The target was a FimD/PapC C-terminal domain-containing protein from Enterobacterales.

Target sequence: MPDNAEAVQSTQYATLTEGAIGYRKFNVIEGQKILATITLADNSYPPFGASVTNKSNKEVGIVSDKGFVYLAGINPLESLDVLWGDDTRCHIQLPEKIDGTMANVMLLPCK

Starting nanobody (VHH), numbered sequentially along the chain: DVQLVESGGGLVQPGGSLRLSCAASESISSSRSRAWYRQGPGEQRELVAVIMVTGIAAYADSVKGRFTISRDNAKNMVYLLMSNLRPEDTAVYYCNRNGRKPWGQGTQVTVSS

Modelled complex:
């Protein structure tokens, strides 16, 4: 079973010399990346540090101030969980079109 | 039953640097985020930085550009490199599993001339 899960590149310059892989097209991050604002049912925001996970229990984002989040490794129509204080607090249903950018941050209600 | 032990605090002059370390008493799942919090005198504990297993991090506005959180998943260690320290950074610093109990005893950082 190939293990292509890579840790973030804080330590791994030596592996860049492994030309034996050749020049492969690779999907280092599967899924899409977007900028979004998460809102709660009462129009407040999840706290700074709240975790966003997919249905495989993989973290795809960490909420910063005022609900702002960079989500990576997400897919259209996917359901996400938002958690803080050891509890799943609400769920996000991603739409078919996922296109949040810095200029047009996507608004994601969490129910 | 997992204990997190903070170290690396101390007295430092404004503009100085410190590197905090967080050791776990036993292996922790590498799929979860880890965090540094701080609590200043008379203040509530606040999140300073958080890092995902992938290395993606978020920072409080008050420390962006000055603090760097990092992790070594193989050693189950988390670090906080603090640069250009200010008196306002004086606090007890705690590492934590992103707000989950239990909390360690923390490490005191004092920034004073």
């Amino acid at each position: 079973m190939p293990d292509n899960a890579e840790a973030v590149q804080s330590t791994q310059y030596a592996t860049l010399t492994e030309g034996a892989i050749g020049y492969r097209k690779f999907n280092v991050i599967e899924g899409q990346k977007i900028l979004a604002t998460i809102t709660l049912a009462d129009n407040s925001y999840p706290p700074f540090g709240a975790s966003v996970t997919n249905k495989s229990n993989k973290e795809v984002g960490i909420v910063s101030d005022k609900g702002f989040v960079y989500l990576a490794g997400i897919n259209p129509l996917e359901s996400l969980d938002v958690l803080w204080g050891d509890d799943t607090r609400c769920h996000i249903q991603l739409p078919e079109k996922i296109d949040g950018t810095m200029a047009n941050v996507m608004l994601l209600p969490c129910k | 039953d997992v204990q997190l032990v903070e170290s690396g605090g101390g007295l430092v002059q404004p503009g100085g640097s410190l590197r905090l370390s967080c050791a776990a008493s036993e292996s922790i799942s590498s799929s979860r985020s880890r965090a540094w919090y701080r609590q200043g005198p008379g203040e509530q504990r606040e999140l300073v930085a958080v890092i995902m297993v992938t290395g993606i991090a978020a920072y409080a506005d008050s420390v962006k550009g000055r603090f760097t959180i990092s992790r070594d998943n193989a050693k189950n260690m988390v670090y906080l490199l603090m640069s250009n320290l200010r008196p306002e950074d004086t606090a007890v610093y705690y590492c934590n599993r992103n707000g989950r109990k239990p909390w360690g005893q923390g490490t005191q950082v004092t920034v004073s001339s």

All structures and changes in binding described here were computed predictions, and none was measured experimentally.

The first mutant carried Met52Trp in CDR2 of the nanobody, where the methionine had rested against target Glu59, Val60, Gly61 and Ile62. Predicted binding was weaker, and the starting design remained the current lead. The mutant could not be placed reliably on the target. A flexible methionine can probably follow this stretch of strand more closely than a broad, rigid indole ring.

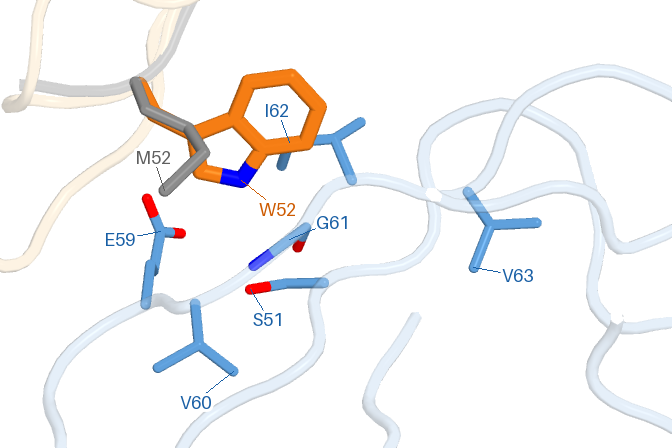
Met52Trp overlaid on the earlier pose near target Glu59, Val60, Gly61 and Ile62, with the old side chain in gray, the new one in orange and target residues in blue. Here and below, any dashes link polar atoms that lie close in one sampled model; the discussion ignores those that don't recur across predictions.

Ser33Thr altered a CDR1 residue that made two hydrogen bonds to Glu59 in a target loop, one of them involving backbone. The mutation was computed to be unfavorable and was dropped. No dependable binding mode emerged. Threonine keeps the hydroxyl, so its extra methyl group may have crowded the site or turned the hydroxyl away from the glutamate.

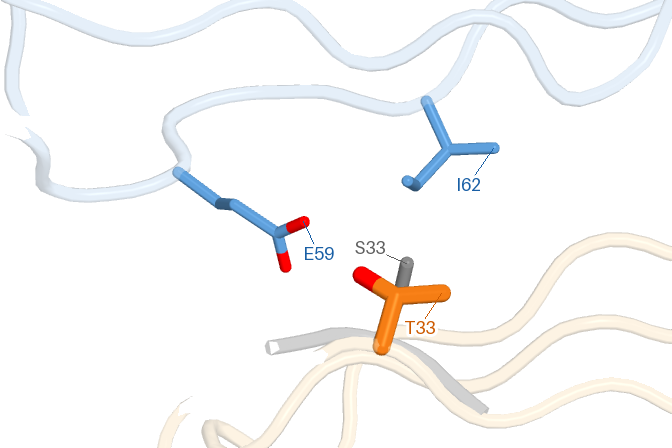
Ser33Thr superimposed on the earlier pose, with target Glu59 and Ile62.

The next mutant combined Thr54Phe in CDR2 with Arg100Lys in CDR3. Thr54 had grazed target Ala7 and Val8, and Arg100 had made marginal contact with target Asp86. The pair was predicted to destabilize the complex and was not kept. The docking was uncertain, and any cost of the bulky ring could not be separated from that of exchanging one positive side chain for another.

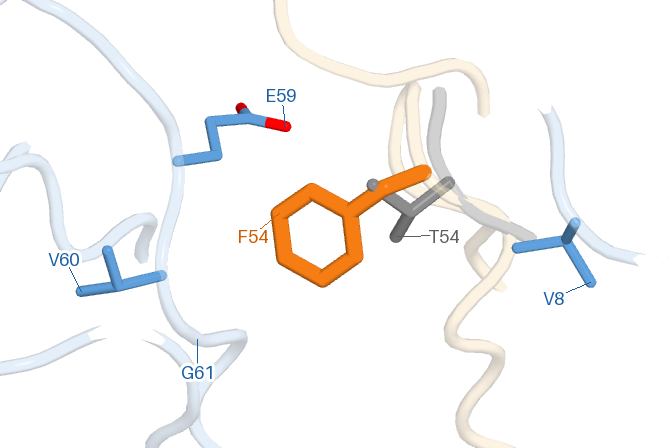
Thr54Phe overlaid on the earlier pose, with target Val8, Glu59, Val60 and Gly61.

Ser31Gly in CDR1 was paired with Thr54Val. The serine had only brushed target Glu59, and the threonine target Ala7 and Val8. Predicted binding was essentially unchanged, so the current lead stood. The nanobody settled in a different position, with Gly31 making no consistent contact and Val54 lightly touching target Ile29. Neither original hydroxyl appeared essential, although opposing effects could have cancelled.

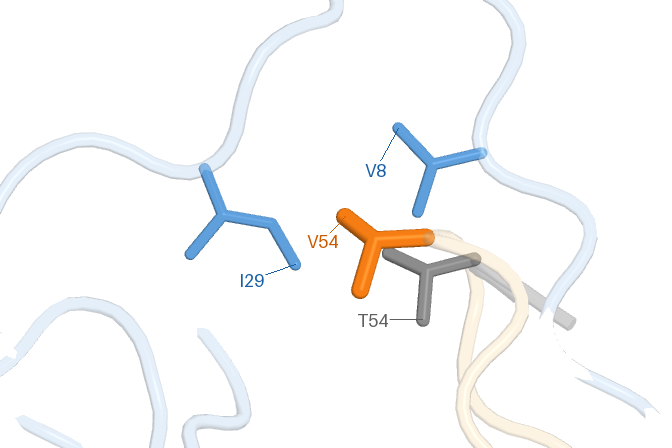
Thr54Val with target Val8 and Ile29.

Ser33Ala removed the hydroxyl from the serine that was doubly hydrogen-bonded to target Glu59. This gave weaker predicted binding, and the serine was retained. The position of the mutant on the target was poorly defined. Alanine adds no bulk but cannot donate a side-chain hydrogen bond. Together with the threonine result, this suggested that the site needed both a hydroxyl and a compact shape.

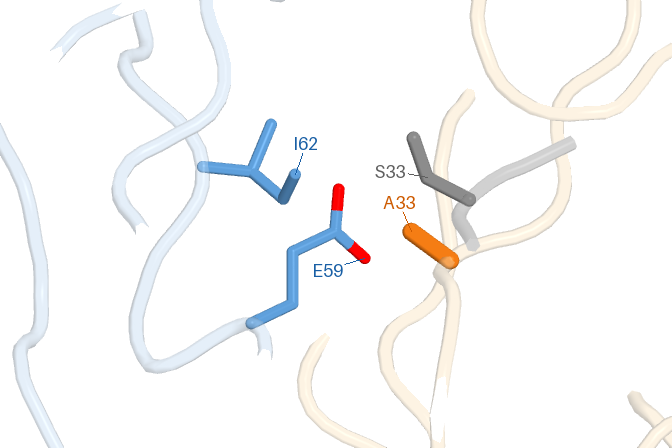
Ser33Ala with target Glu59 and Ile62.

Arg32Trp in CDR1 was introduced together with Thr54Ser. Arg32 had hydrogen-bonded to Asn57 in a target loop, while Thr54 lay at the fringe of target Ala7 and Val8. The combination was computed to be unfavorable and was set aside. It yielded no trustworthy arrangement of the two chains. Loss of the arginine's hydrogen bond may have contributed, but the effects of the two mutations were not resolved.

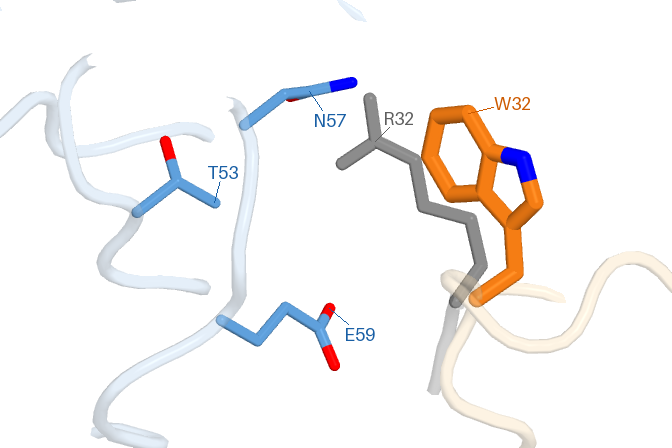
Arg32Trp laid onto the earlier pose, with target Thr53, Asn57 and Glu59.

Tyr59Trp enlarged an aromatic CDR2 residue that had made slight contact with Phe48 in a target loop. The mutation was predicted to stabilize the complex, and this mutant became the current lead. The nanobody shifted on the target, yet Trp59 still only skimmed Phe48. Its direct contacts therefore did not explain the gain, which may have come from the altered seating of the whole binder.

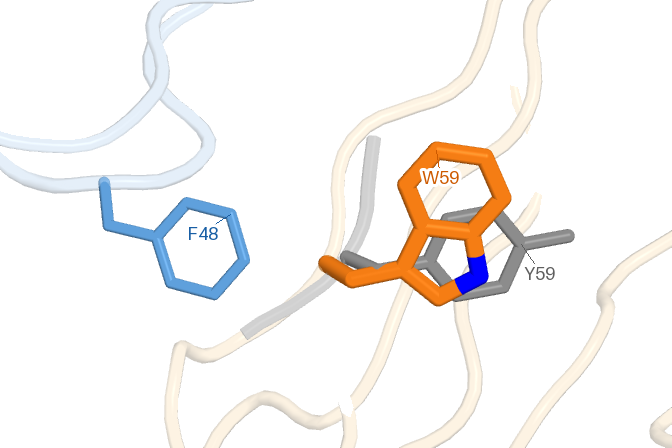
Tyr59Trp with target Phe48.

Arg32Trp was then made alone on the Trp59 lead, in which the arginine only lightly touched target Asn57 and Glu59. Predicted binding weakened, and the mutation was not adopted. No reliable complex was obtained. Even a loosely engaged arginine offers flexibility and a positive charge near the glutamate, and in this background tryptophan apparently did not make up for their loss.

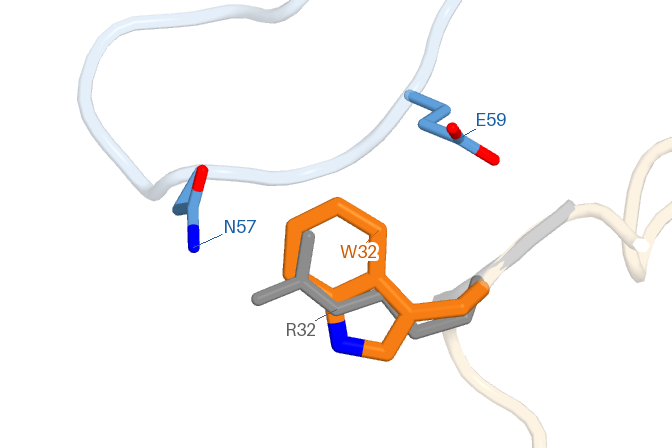
Arg32Trp superimposed on the earlier pose, with target Asn57 and Glu59.

Arg32Lys and Ser33Asn changed two adjacent CDR1 residues, the first in loose contact with target Asn57 and Glu59 and the second making the two hydrogen bonds to Glu59. Predicted binding was much weaker, leaving the current lead in place. The mutant had no well-defined position on the target. An asparagine too long for the serine's hydrogen-bond geometry would fit the earlier results, though the lysine may have shared responsibility.

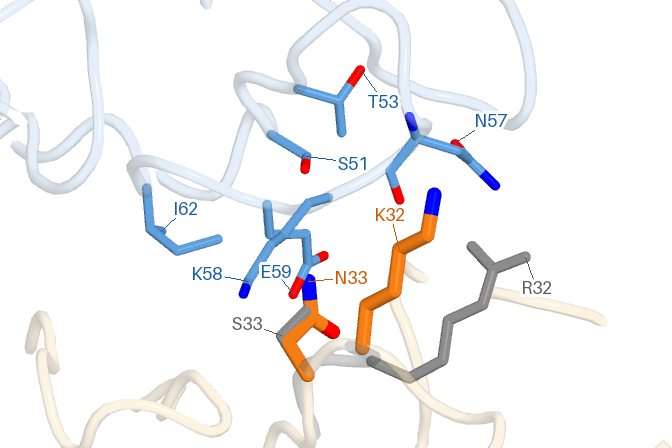
Arg32Lys and Ser33Asn overlaid on the earlier pose, with target residues including Thr53, Asn57, Lys58 and Glu59.

Another double mutant carried Ser33Asp and Arg100His. In the current lead, Ser33 was hydrogen-bonded to target Glu59, and Arg100 lay against target Asp86 and formed a salt bridge with it. These mutations were computed to be strongly unfavorable and were discarded. New contacts could not be assigned with confidence. Aspartate would put a negative charge beside the glutamate, and the shorter, mostly neutral histidine would be unlikely to preserve the salt bridge, so either or both could have been responsible.

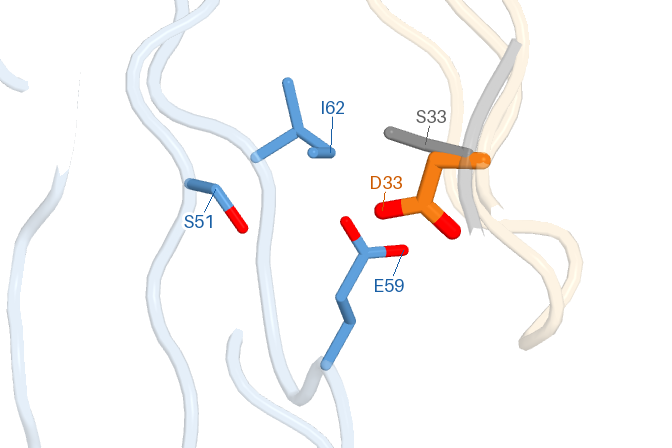
Ser33Asp laid onto the earlier pose, with target Ser51, Glu59 and Ile62.

Ser31Val placed a branched, nonpolar side chain at a CDR1 position that had just reached target Glu59. The complex was predicted to be destabilized, and Ser31 stayed. Val31 found no lasting partner, and as the nanobody moved, its Ala60 lost contact with target Phe48 and its Asn98 lost a hydrogen bond to the backbone of target Gly49. Because glycine had been tolerated here alongside Thr54Val, the likelier cause was valine's branching disturbing the loop, rather than loss of the hydroxyl.

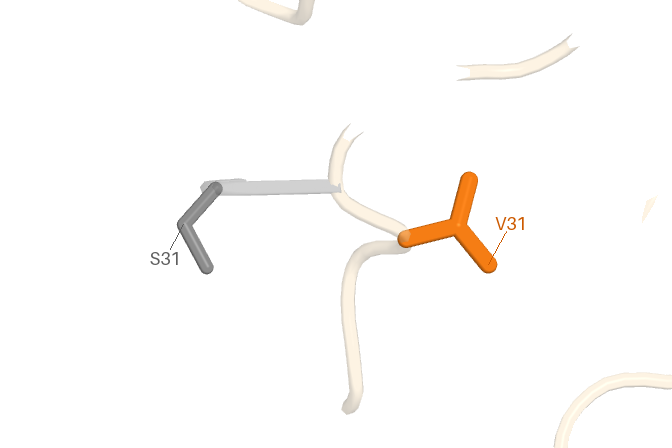
Ser31Val with the earlier binder laid onto the new pose and no target residue near enough to be drawn.

Ala58Val added two methyl groups to a CDR2 residue that, in the current lead, made only glancing contact with target Phe48, Ile62 and Ser64. Predicted binding was stronger, and the mutant, carrying Val58 and Trp59, became the current lead. With some repositioning of the nanobody, Val58 fitted snugly against all three residues. It probably filled space that alanine had left open on this largely hydrophobic patch.

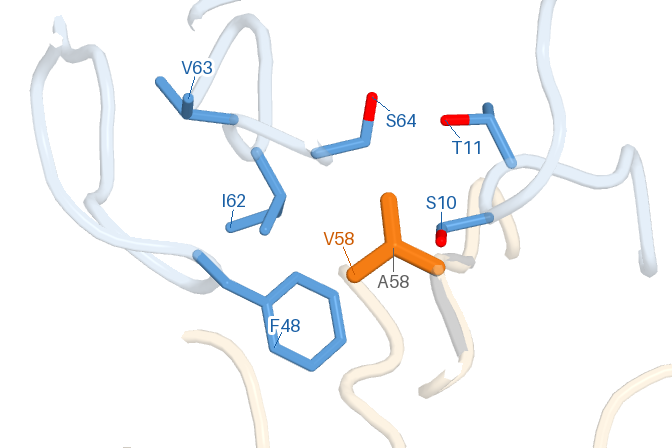
Ala58Val with the earlier binder laid onto the new pose, among target residues including Phe48, Ile62 and Ser64.

Ser33Gly was combined with Gly55Met in CDR2. Ser33 still made both hydrogen bonds to target Glu59, and Gly55 sat at the edge of target Tyr13. The pair was computed to be unfavorable and was not carried forward. In a displaced binding mode, Gly33 kept only the backbone hydrogen bond, and Met55 brushed target Arg24, Phe26 and Asn27. Binder Ser31 gained a hydrogen bond to the backbone of target Asn57 and contact with target Lys58, while binder Arg32 lost the hydrogen bond it made to Asn57 in the current lead. A close approach of like charges, binder Asp61 and target Asp65, also disappeared. The lost hydrogen bonds may have outweighed these gains, although the methionine's share was unknown.

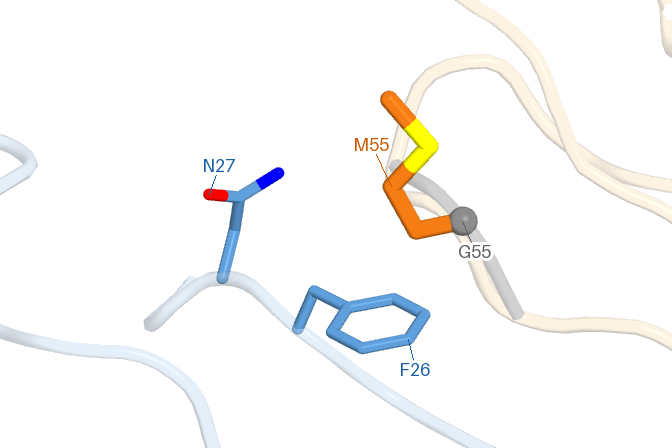
Gly55Met with the earlier binder laid onto the new pose, beside target Phe26 and Asn27.

Arg32Trp was next made on the lead containing Val58 and Trp59, where the arginine hydrogen-bonded to target Asn57. The result was weaker predicted binding, and the current lead was unchanged. The nanobody shifted, and Trp32 made only faint contact with target Glu59. A hydrogen bond had apparently been given up for a ring that found little surface to cover in this arrangement.

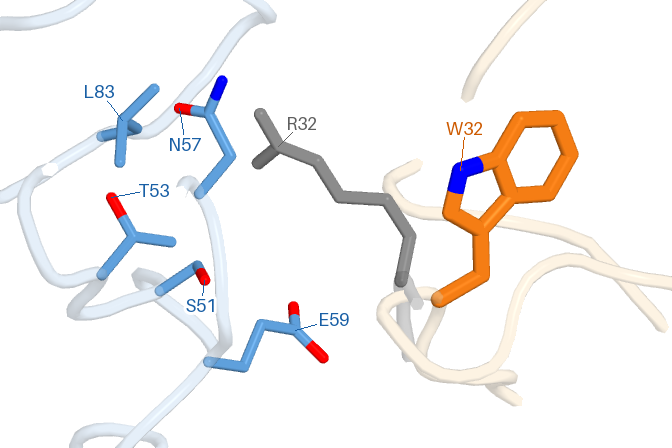
Arg32Trp among target residues including Thr53, Asn57 and Glu59.

Val58Met lengthened the side chain nestled against target Phe48, Ile62 and Ser64. This mutation was predicted to destabilize the complex severely, and valine was kept. The mutant could not be docked with any certainty. Since valine had improved on alanine, the space here seemed limited, with room for a short branched group but not for a longer chain.

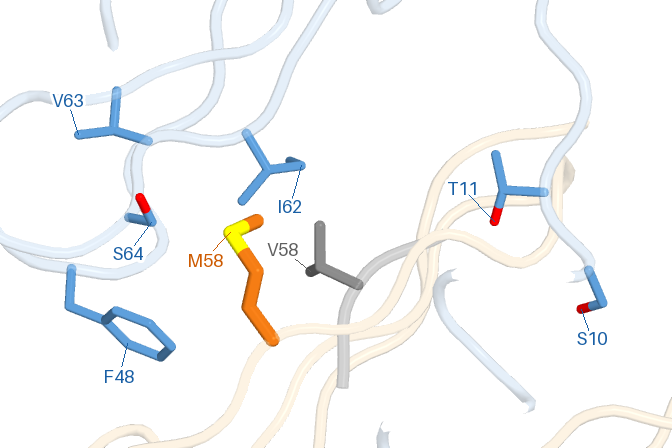
Val58Met among target residues including Phe48, Ile62 and Ser64.

Ser29Asp and Arg32Trp were made together in CDR1. Ser29 had no persistent contact with the target, and Arg32 was hydrogen-bonded to target Asn57. The combination was computed to be favorable, and the mutant became the current lead. The nanobody adjusted its position, and Trp32 now lay firmly against target Thr53 and Glu59, while Asp29 made no regular contact. Arg32Trp alone had been unfavorable on the same lead, so Asp29 made the difference in the presence of tryptophan. It may have reshaped CDR1 so that the ring could lie against the target, but its contacts gave no direct explanation, and it was not tested alone.

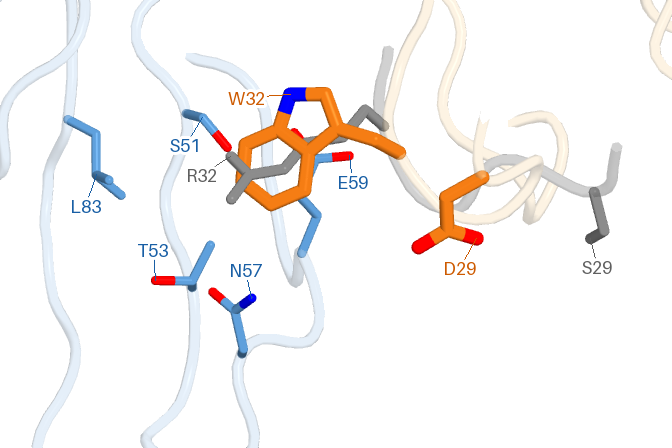
Ser29Asp and Arg32Trp, with target residues including Thr53, Asn57 and Glu59.

This mutant was the best design overall, differing from the start by Ser29Asp, Arg32Trp, Ala58Val and Tyr59Trp. Its predicted binding was much stronger than that of the starting nanobody, and its interface was modelled with moderate confidence.

Final sequence: DVQLVESGGGLVQPGGSLRLSCAASESIDSSWSRAWYRQGPGEQRELVAVIMVTGIAVWADSVKGRFTISRDNAKNMVYLLMSNLRPEDTAVYYCNRNGRKPWGQGTQVTVSS

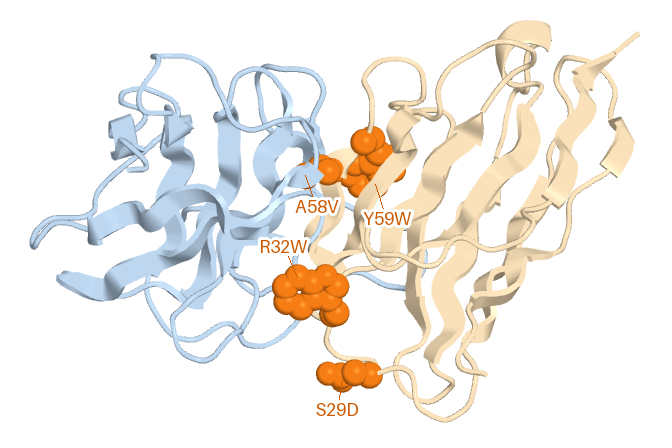
The final complex, with the target in pale blue, the nanobody in pale orange and the side chains that differ from the start as orange spheres.

Overall, the predictions favored nonpolar side chains of well-matched size over target Phe48 and the stretch from Glu59 to Ile62, supported by a few hydrogen bonds. Binder Leu47, Val58 and Ala60 covered target Phe48, and binder Val50, Met52 and Val58 covered target Ile62. Position 52 was best served by flexible methionine, position 58 by compact valine and position 59 by tryptophan, which in the final model lay against target Tyr13. Binder Thr54, Ile56 and Thr68 added contacts with target Ile29, Tyr70 and Thr11, respectively. The polar anchors were the small hydroxyl-bearing Ser33, paired with target Glu59, and Asn98, bonded to the backbone of target Gly49, although Asn98 itself was never mutated.

The predictions argued against replacing Ser33, since every mutant that did so fared worse, and against tryptophan at 52, methionine at 58 and valine at 31. They gave no support to replacing Arg100 near target Asp86, though it was changed only in double mutants. At position 32, tryptophan covering target Thr53 and Glu59 was favored only in the company of Asp29, and without that partner arginine was preferred.